# Substitutions in a minibinder against an HTH arsR-type domain-containing protein

Target, an HTH arsR-type domain-containing protein from Pseudomonadota: MTTSPLNRTHAIDAAIGSLESSFFKALCEPARIAVLKRVMQLGSADVTEIAAELPQERSVVSRHLQILSEAGIVRAQKSGRQMFYEVDGPSIIQRLEDMLSHTKGIAAHCCPGNQR

Starting binder: GEQKYAKSLLLIALGASEAVTALREGGSEEEARRLFEEASREIRRINGKTLSDEDFEELLRIIRSYRTKEEAFKFAFLFLLPKVQ

Co-folded model of the target and the binder:
């Protein structure tokens, strides 16, 4: 099950594939990075505050925030009639721990006399 | 704590993505170094971790080794990740 060279190759490919998650896709676009940097600067802010010093329109900024939220990088919190965004530290750390677990699993499969 | 660590993770990810963009989309090694040094300073301010010149040189090798921007970004991020743990 886990001992064949082909299974180990597929496990490595699957681990690399899991690293192609929404996390990396969310951070490949410069315009979305600019939005995330605004959130990091402000701490907790609504779409209007985040967009205030960006070249993108409010609706575009809102779309980037939705993508970042779906990737687990920011979280939305409602306060009154407004939606505020902030970095989702626990979610980011959990994704890191998942990535490290997959990386250690790859090393375990590759290192005991099996070359990759 | 955890908030500082999460911010460091984001700074590495942003720094890796920006360095990949600079090297592969019309920028230069000098621009990538400037962006790397900026990220390194911010990480040091947040949690005291230091990224070295040797780390930058290895980062360049990694970014240049992969065919796609996304692959270069992923492996650049994975390289830097242990440096801020």
């Amino acid at each position: 099950m886990t001992t064949s060279p082909l299974n180990r190759t597929h496990a490595i490919d699957a681990a690399i594939g899991s690293l192609e998650s929404s996390f990396f896709k969310a951070l490949c676009e410069p315009a979305r990075i600019a939005v995330l940097k605004r959130v990091m600067q402000l701490g907790s802010a609504d779409v209007t505050e985040i967009a205030a010093e960006l070249p993108q329109e409010r609706s575009v900024v809102s779309r980037h925030l939705q993508i970042l939220s779906e990737a687990g990088i920011v979280r939305a919190q409602k306060s009154g009639r407004q939606m505020f965004y902030e970095v989702d530290g626990p979610s980011i750390i959990q994704r890191l721990e998942d990535m490290l677990s997959h990386t250690k699993g790859i090393a375990a499969h590759c290192c005991p006399g099996n070359q990759r | 704590g955890e908030q500082k660590y999460a911010k460091s993770l984001l700074l590495i990810a942003l720094g890796a993505s920006e360095a990949v963009t600079a090297l592969r989309e019309g920028g230069s090694e000098e621009e990538a170094r400037r962006l790397f040094e900026e990220a390194s300073r911010e990480i040091r301010r947040i949690n005291g971790k230091t990224l070295s010149d040797e780390d930058f040189e290895e980062l360049l090798r990694i970014i240049r080794s992969y065919r796609t921007k996304e692959e270069a970004f992923k492996f650049a991020f994975l390289f830097l990740l242990p440096k801020v743990q």

All structures and outcomes here were computed, and none was measured.

## 1. K7I and L14I

Here's what K7I with L14I did to the starting binder: it raised predicted affinity greatly. In binder helix 1, Lys7 had no stable partner, whereas Ile7 lay against target Met40 and Val87. Ile14 kept leucine's contacts with target Ile33, Leu36 and Lys37 and added Met40. Fuller burial of this nonpolar patch probably helped, though neither substitution can be credited alone. This mutant became the template.

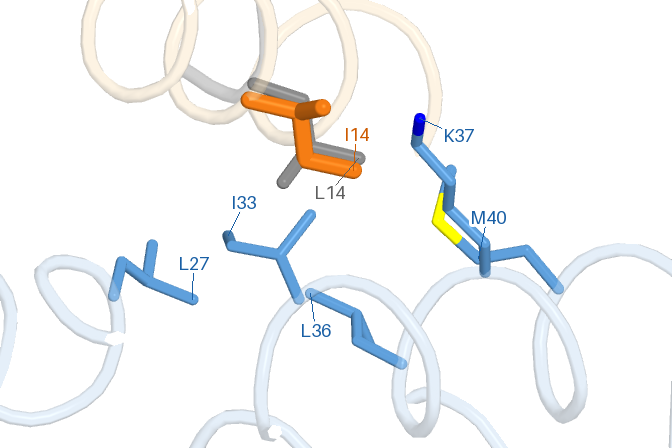
L14I (old side chain gray, new orange) with target Leu27, Ile33, Leu36, Lys37 and Met40 in blue. These views use one predicted model apiece and draw its polar contacts as dashes; only those that persist from model to model count as bonds in the text.

## 2. K74F

With K74F, modelled binding deteriorated relative to the template. Lys74, in binder helix 4, had touched target Phe24 and hydrogen-bonded to the backbone of Gly17. Phenylalanine instead met target Ala15, Ser18, Leu19 and Met99. Its ring cannot donate that bond, and the new contacts apparently did not compensate. Lys74 stayed.

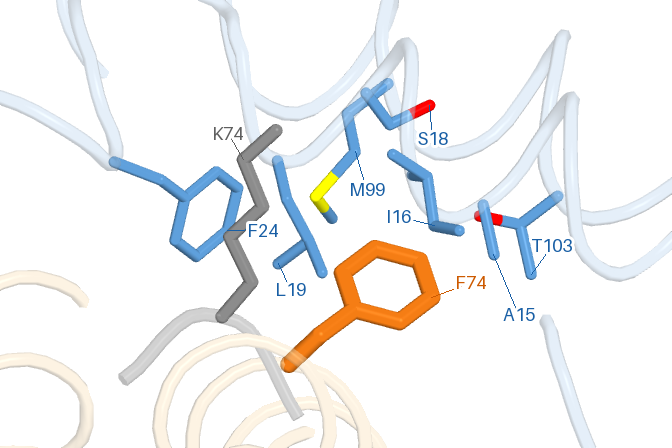
K74F among target Ala15, Ser18, Leu19, Phe24 and Met99.

## 3. Q3N and L10G

The Q3N/L10G mutant's predicted grip was far looser than the template's, and it could not be placed reliably. Binder Gln3 had only grazed the target, but Leu10 had nestled among target Leu36, Met40, Ile73, Val87 and Ile92. Glycine would empty that pocket and destabilize the helix, making L10G the likelier cause. Both were dropped.

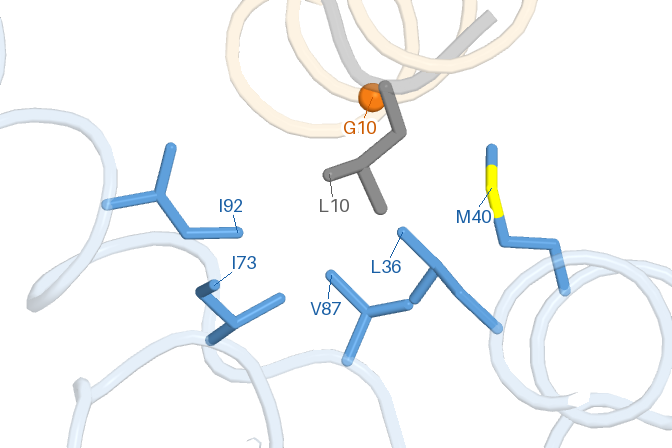
L10G with target Leu36, Met40, Ile73, Val87 and Ile92.

## 4. L9N and E18P

Together, L9N and E18P lowered predicted affinity sharply, leaving no trustworthy model of the complex. Binder Leu9 had rested on target Ile92 and Leu96, while binder Glu18 had touched Ile33 and formed a salt bridge with Lys37. Asparagine suits an oily surface poorly, and proline removes the charge and disrupts helices, so either could be responsible. Neither was kept.

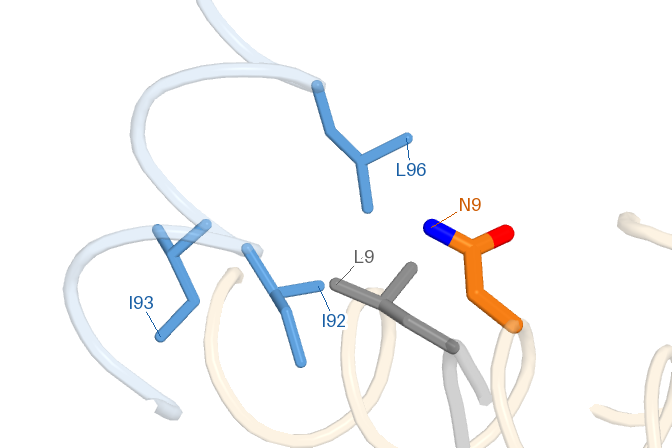
L9N beside target Ile92, Ile93 and Leu96.

## 5. A6L and E18Y

For A6L with E18Y, computed binding deteriorated severely. Binder Leu6 touched target Gly89 and Ile92, where alanine had touched Gly89 and Ile93. Binder Leu9 and Leu10 both lost Ile92, and Leu10 also lost Val87, suggesting that the extra bulk wedged the helix away. Binder Tyr18 also gave up Ile33 and the Lys37 salt bridge for target Pro30, so the blame may be shared. The template stood.

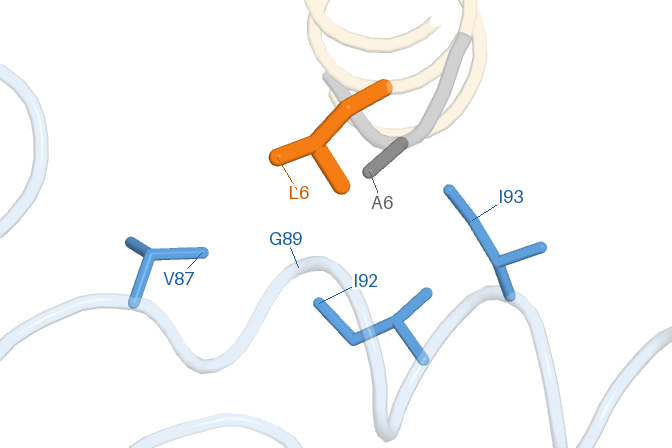
A6L facing target Val87, Gly89, Ile92 and Ile93.

## 6. L11K

The L11K mutant's modelled grip was tighter than before. Like leucine, this helix 1 lysine leaned on target Met40. Elsewhere, binder Gln3 gained a hydrogen bond to the target's Val87 backbone and Gln85 reached target Leu100, while binder Leu9 lost Ile92 and Ile14 lost Lys37.

These shifts don't clearly explain the gain. Perhaps lysine suits the site by offering its hydrocarbon stem to Met40 and its charge to water. This mutant became the new template.

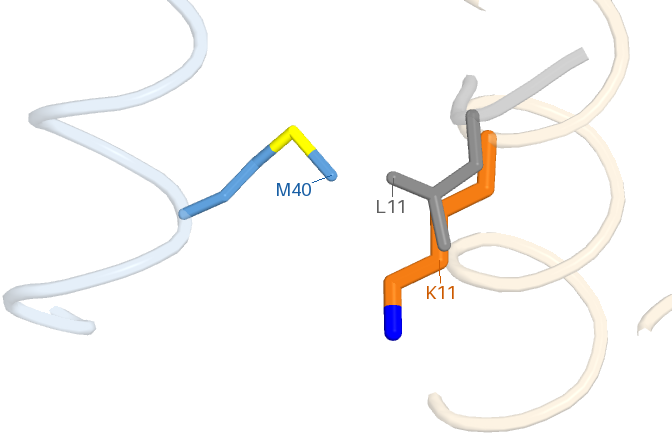
L11K next to target Met40.

## 7. E2S and L78Q

E2S plus L78Q left predicted affinity about the same. Binder Ser2 only brushed target Ile93, which glutamate had contacted. In helix 4, Gln78 exchanged leucine's contacts with target Phe24 and Met99 for a faint one with Glu20. The lost contacts therefore seemed dispensable, but neither substitution was adopted.

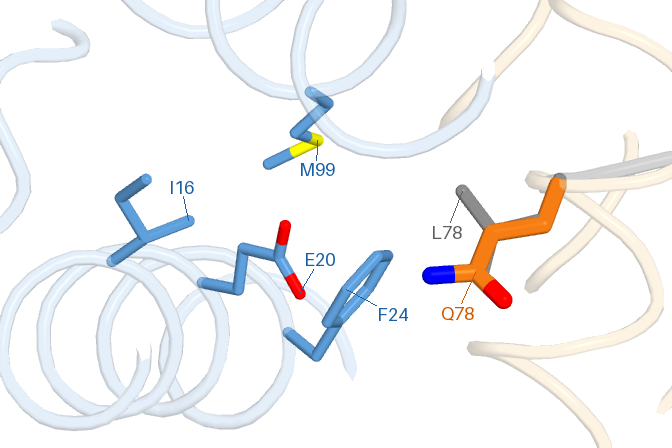
L78Q with target Ile16, Glu20, Phe24 and Met99.

## 8. Q3W

With Q3W, computed binding persisted essentially unchanged. Binder Gln3's hydrogen bond to the target's Val87 backbone disappeared, and tryptophan found no lasting partner. That bond was thus probably worth little, and an unlikely explanation for the L11K gain. The template kept Gln3.

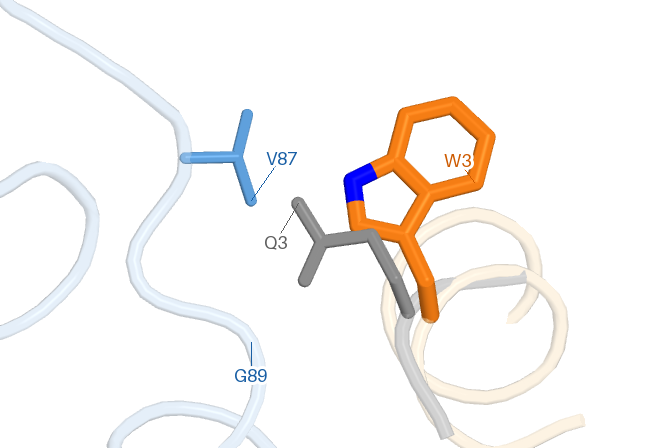
Q3W near target Val87 and Gly89.

## 9. E2M and L9E

The E2M/L9E mutant's predicted hold was looser than the template's. Binder Met2 lost touch with target Ile93, while Glu9 sat against target Ile93 and Leu96. Other helix 1 contacts shifted too, with Ala13 leaving target Phe23. Pressing a carboxylate onto nonpolar side chains plausibly cost the most, although L9E was not tested alone. Both were discarded.

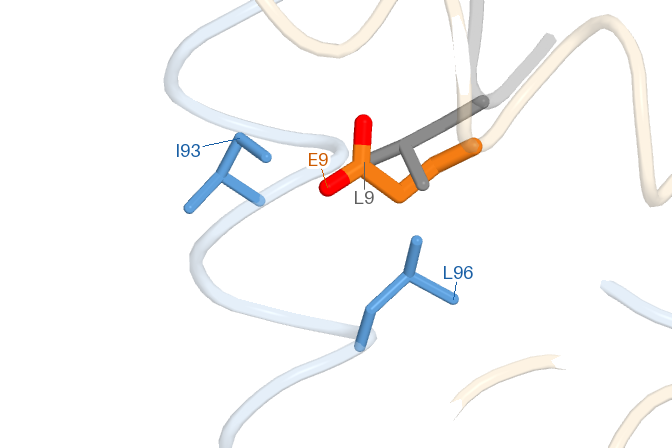
L9E against target Ile93 and Leu96.

## 10. Y5F and L9M

Here's what Y5F and L9M did: they kept expected affinity roughly level. Binder Phe5 still met target Ile93, and Met9 still met target Leu96. The tyrosine hydroxyl seemed unnecessary, and methionine preserved the nonpolar character that asparagine and glutamate had removed from position 9. The template was retained.

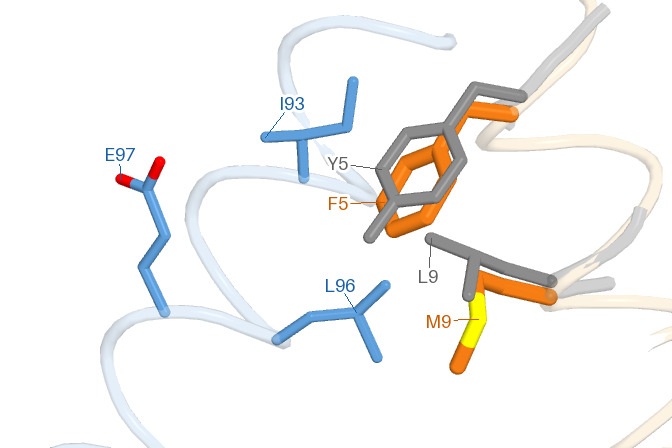
Y5F and L9M with target Ile93, Leu96 and Glu97.

## 11. K69R

Under K69R, modelled binding stayed near the template's. In binder helix 4, arginine preserved the hydrogen bond to the target's Cys28 backbone while settling against Pro30 instead of Cys28. Either long, basic donor appeared to serve, and Lys69 remained.

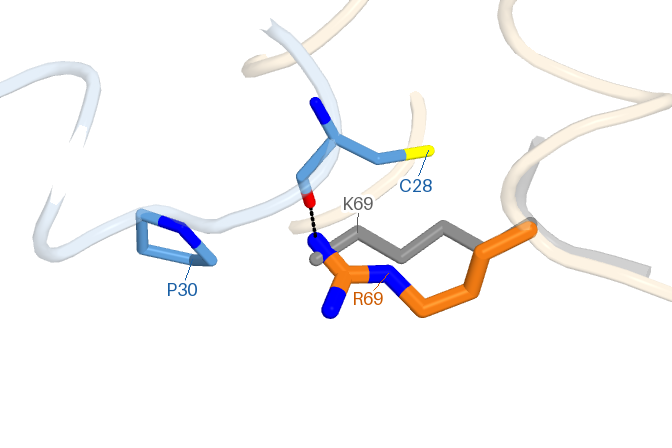
K69R beside target Cys28 and Pro30.

## 12. I7R and E70K

The I7R/E70K mutant's computed grip was not appreciably tighter or looser. Binder Arg7 lost target Val87 but stayed against Met40 and hydrogen-bonded to its backbone, possibly an even trade. Binder Lys70 kept target Cys28 and lost Lys25. Unless the two effects cancelled, the charge at position 70 mattered little. Neither was carried forward.

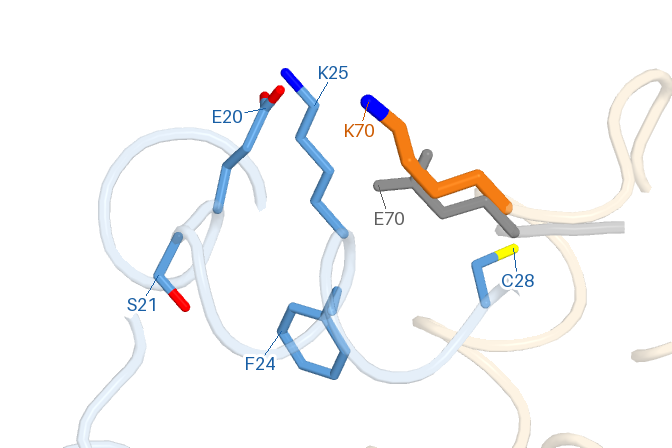
E70K with target Glu20, Ser21, Phe24, Lys25 and Cys28.

## 13. I7F

I7F left predicted affinity much as it was. The binder's new ring covered target Met40 and Val87, as isoleucine had, while binder Gln3 lost its hydrogen bond. The larger side chain reached no new partner, which may be why it added nothing. Ile7 stayed.

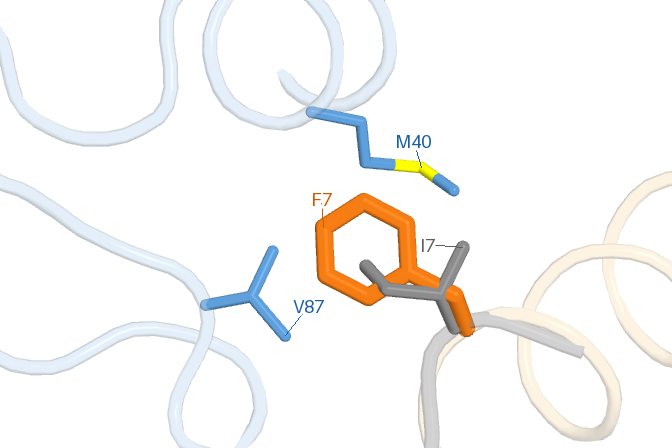
I7F over target Met40 and Val87.

## 14. Q3E

For Q3E, expected binding held about steady. Glutamate cannot donate the hydrogen bond that binder Gln3 made to the target's Val87 backbone, and it formed no persistent contact. As with tryptophan, position 3 looked peripheral, and the template was left alone.

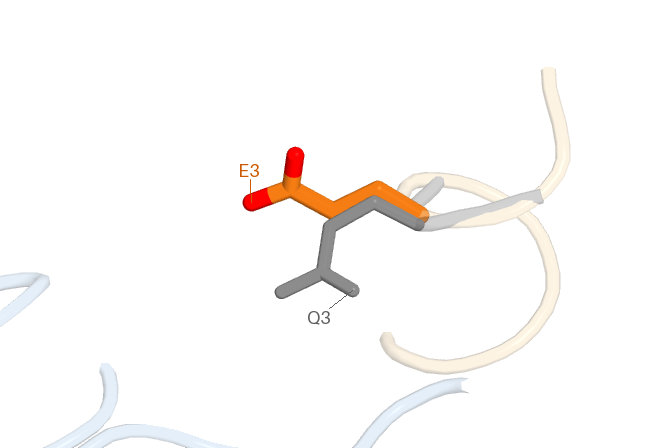
Q3E, with the old binder overlaid on the new pose and no target residue near enough to draw.

## 15. E70Y

The E70Y mutant's modelled grip roughly matched the template's. In binder helix 4, tyrosine kept glutamate's contacts with target Lys25 and Cys28 and added Phe24. That addition may have meant little because other binder residues already covered Phe24. Glu70 was kept.

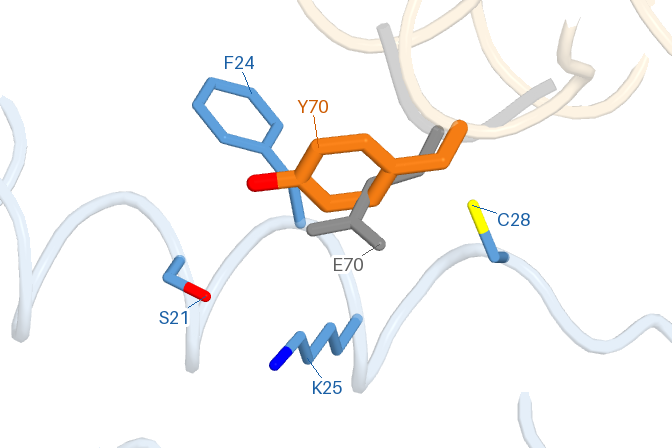
E70Y alongside target Ser21, Phe24, Lys25 and Cys28.

## 16. I7W

I7W kept predicted affinity about unchanged. As with phenylalanine, binder Trp7 lay over target Met40 and Val87, and the binder's Gln3 hydrogen bond was lost. The site seemed to have room for bulk without rewarding it, so Ile7 remained.

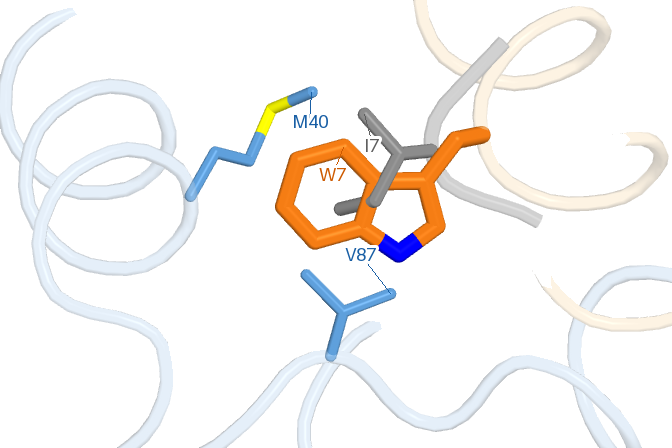
I7W with target Met40 and Val87.

## The best design and what the predictions favor

The best design was mutant 6, which carried K7I, L11K and L14I. It had a confidently modelled interface and was predicted to bind far better than the start.

Its sequence: GEQKYAISLLKIAIGASEAVTALREGGSEEEARRLFEEASREIRRINGKTLSDEDFEELLRIIRSYRTKEEAFKFAFLFLLPKVQ

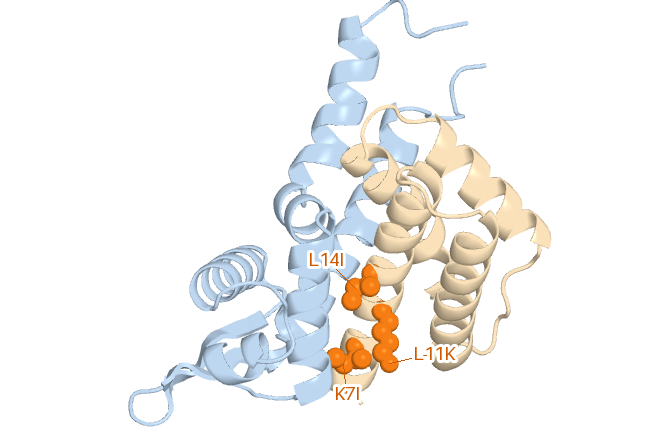
The final complex, with the target pale blue, the binder pale orange, and K7I, L11K and L14I as orange spheres.

The predictions favored a largely nonpolar face on binder helix 1: a small residue at 6 against target Gly89, leucine or methionine at 9 against Leu96, and leucine at 10 in the pocket around Leu36 and Ile92. Isoleucines at 7 and 14 helped as a pair near target Met40, and lysine beat leucine at 11. Binder Ser17 and Glu18 added polar links to the target's Leu27 backbone and Lys37.

On helix 4, the models favored lysine over phenylalanine at 74 and accepted lysine or arginine at 69. Binder Phe73, Phe77 and Leu81 covered the nonpolar surface around target Phe24 and Leu96, but were never varied. Binder positions 3, 7 and 70 tolerated quite different side chains.

The changes to avoid, besides K74F, appeared to be bulk at 6, polar residues at 9, glycine at 10, and proline or tyrosine at 18, although each of these was tested only alongside another substitution.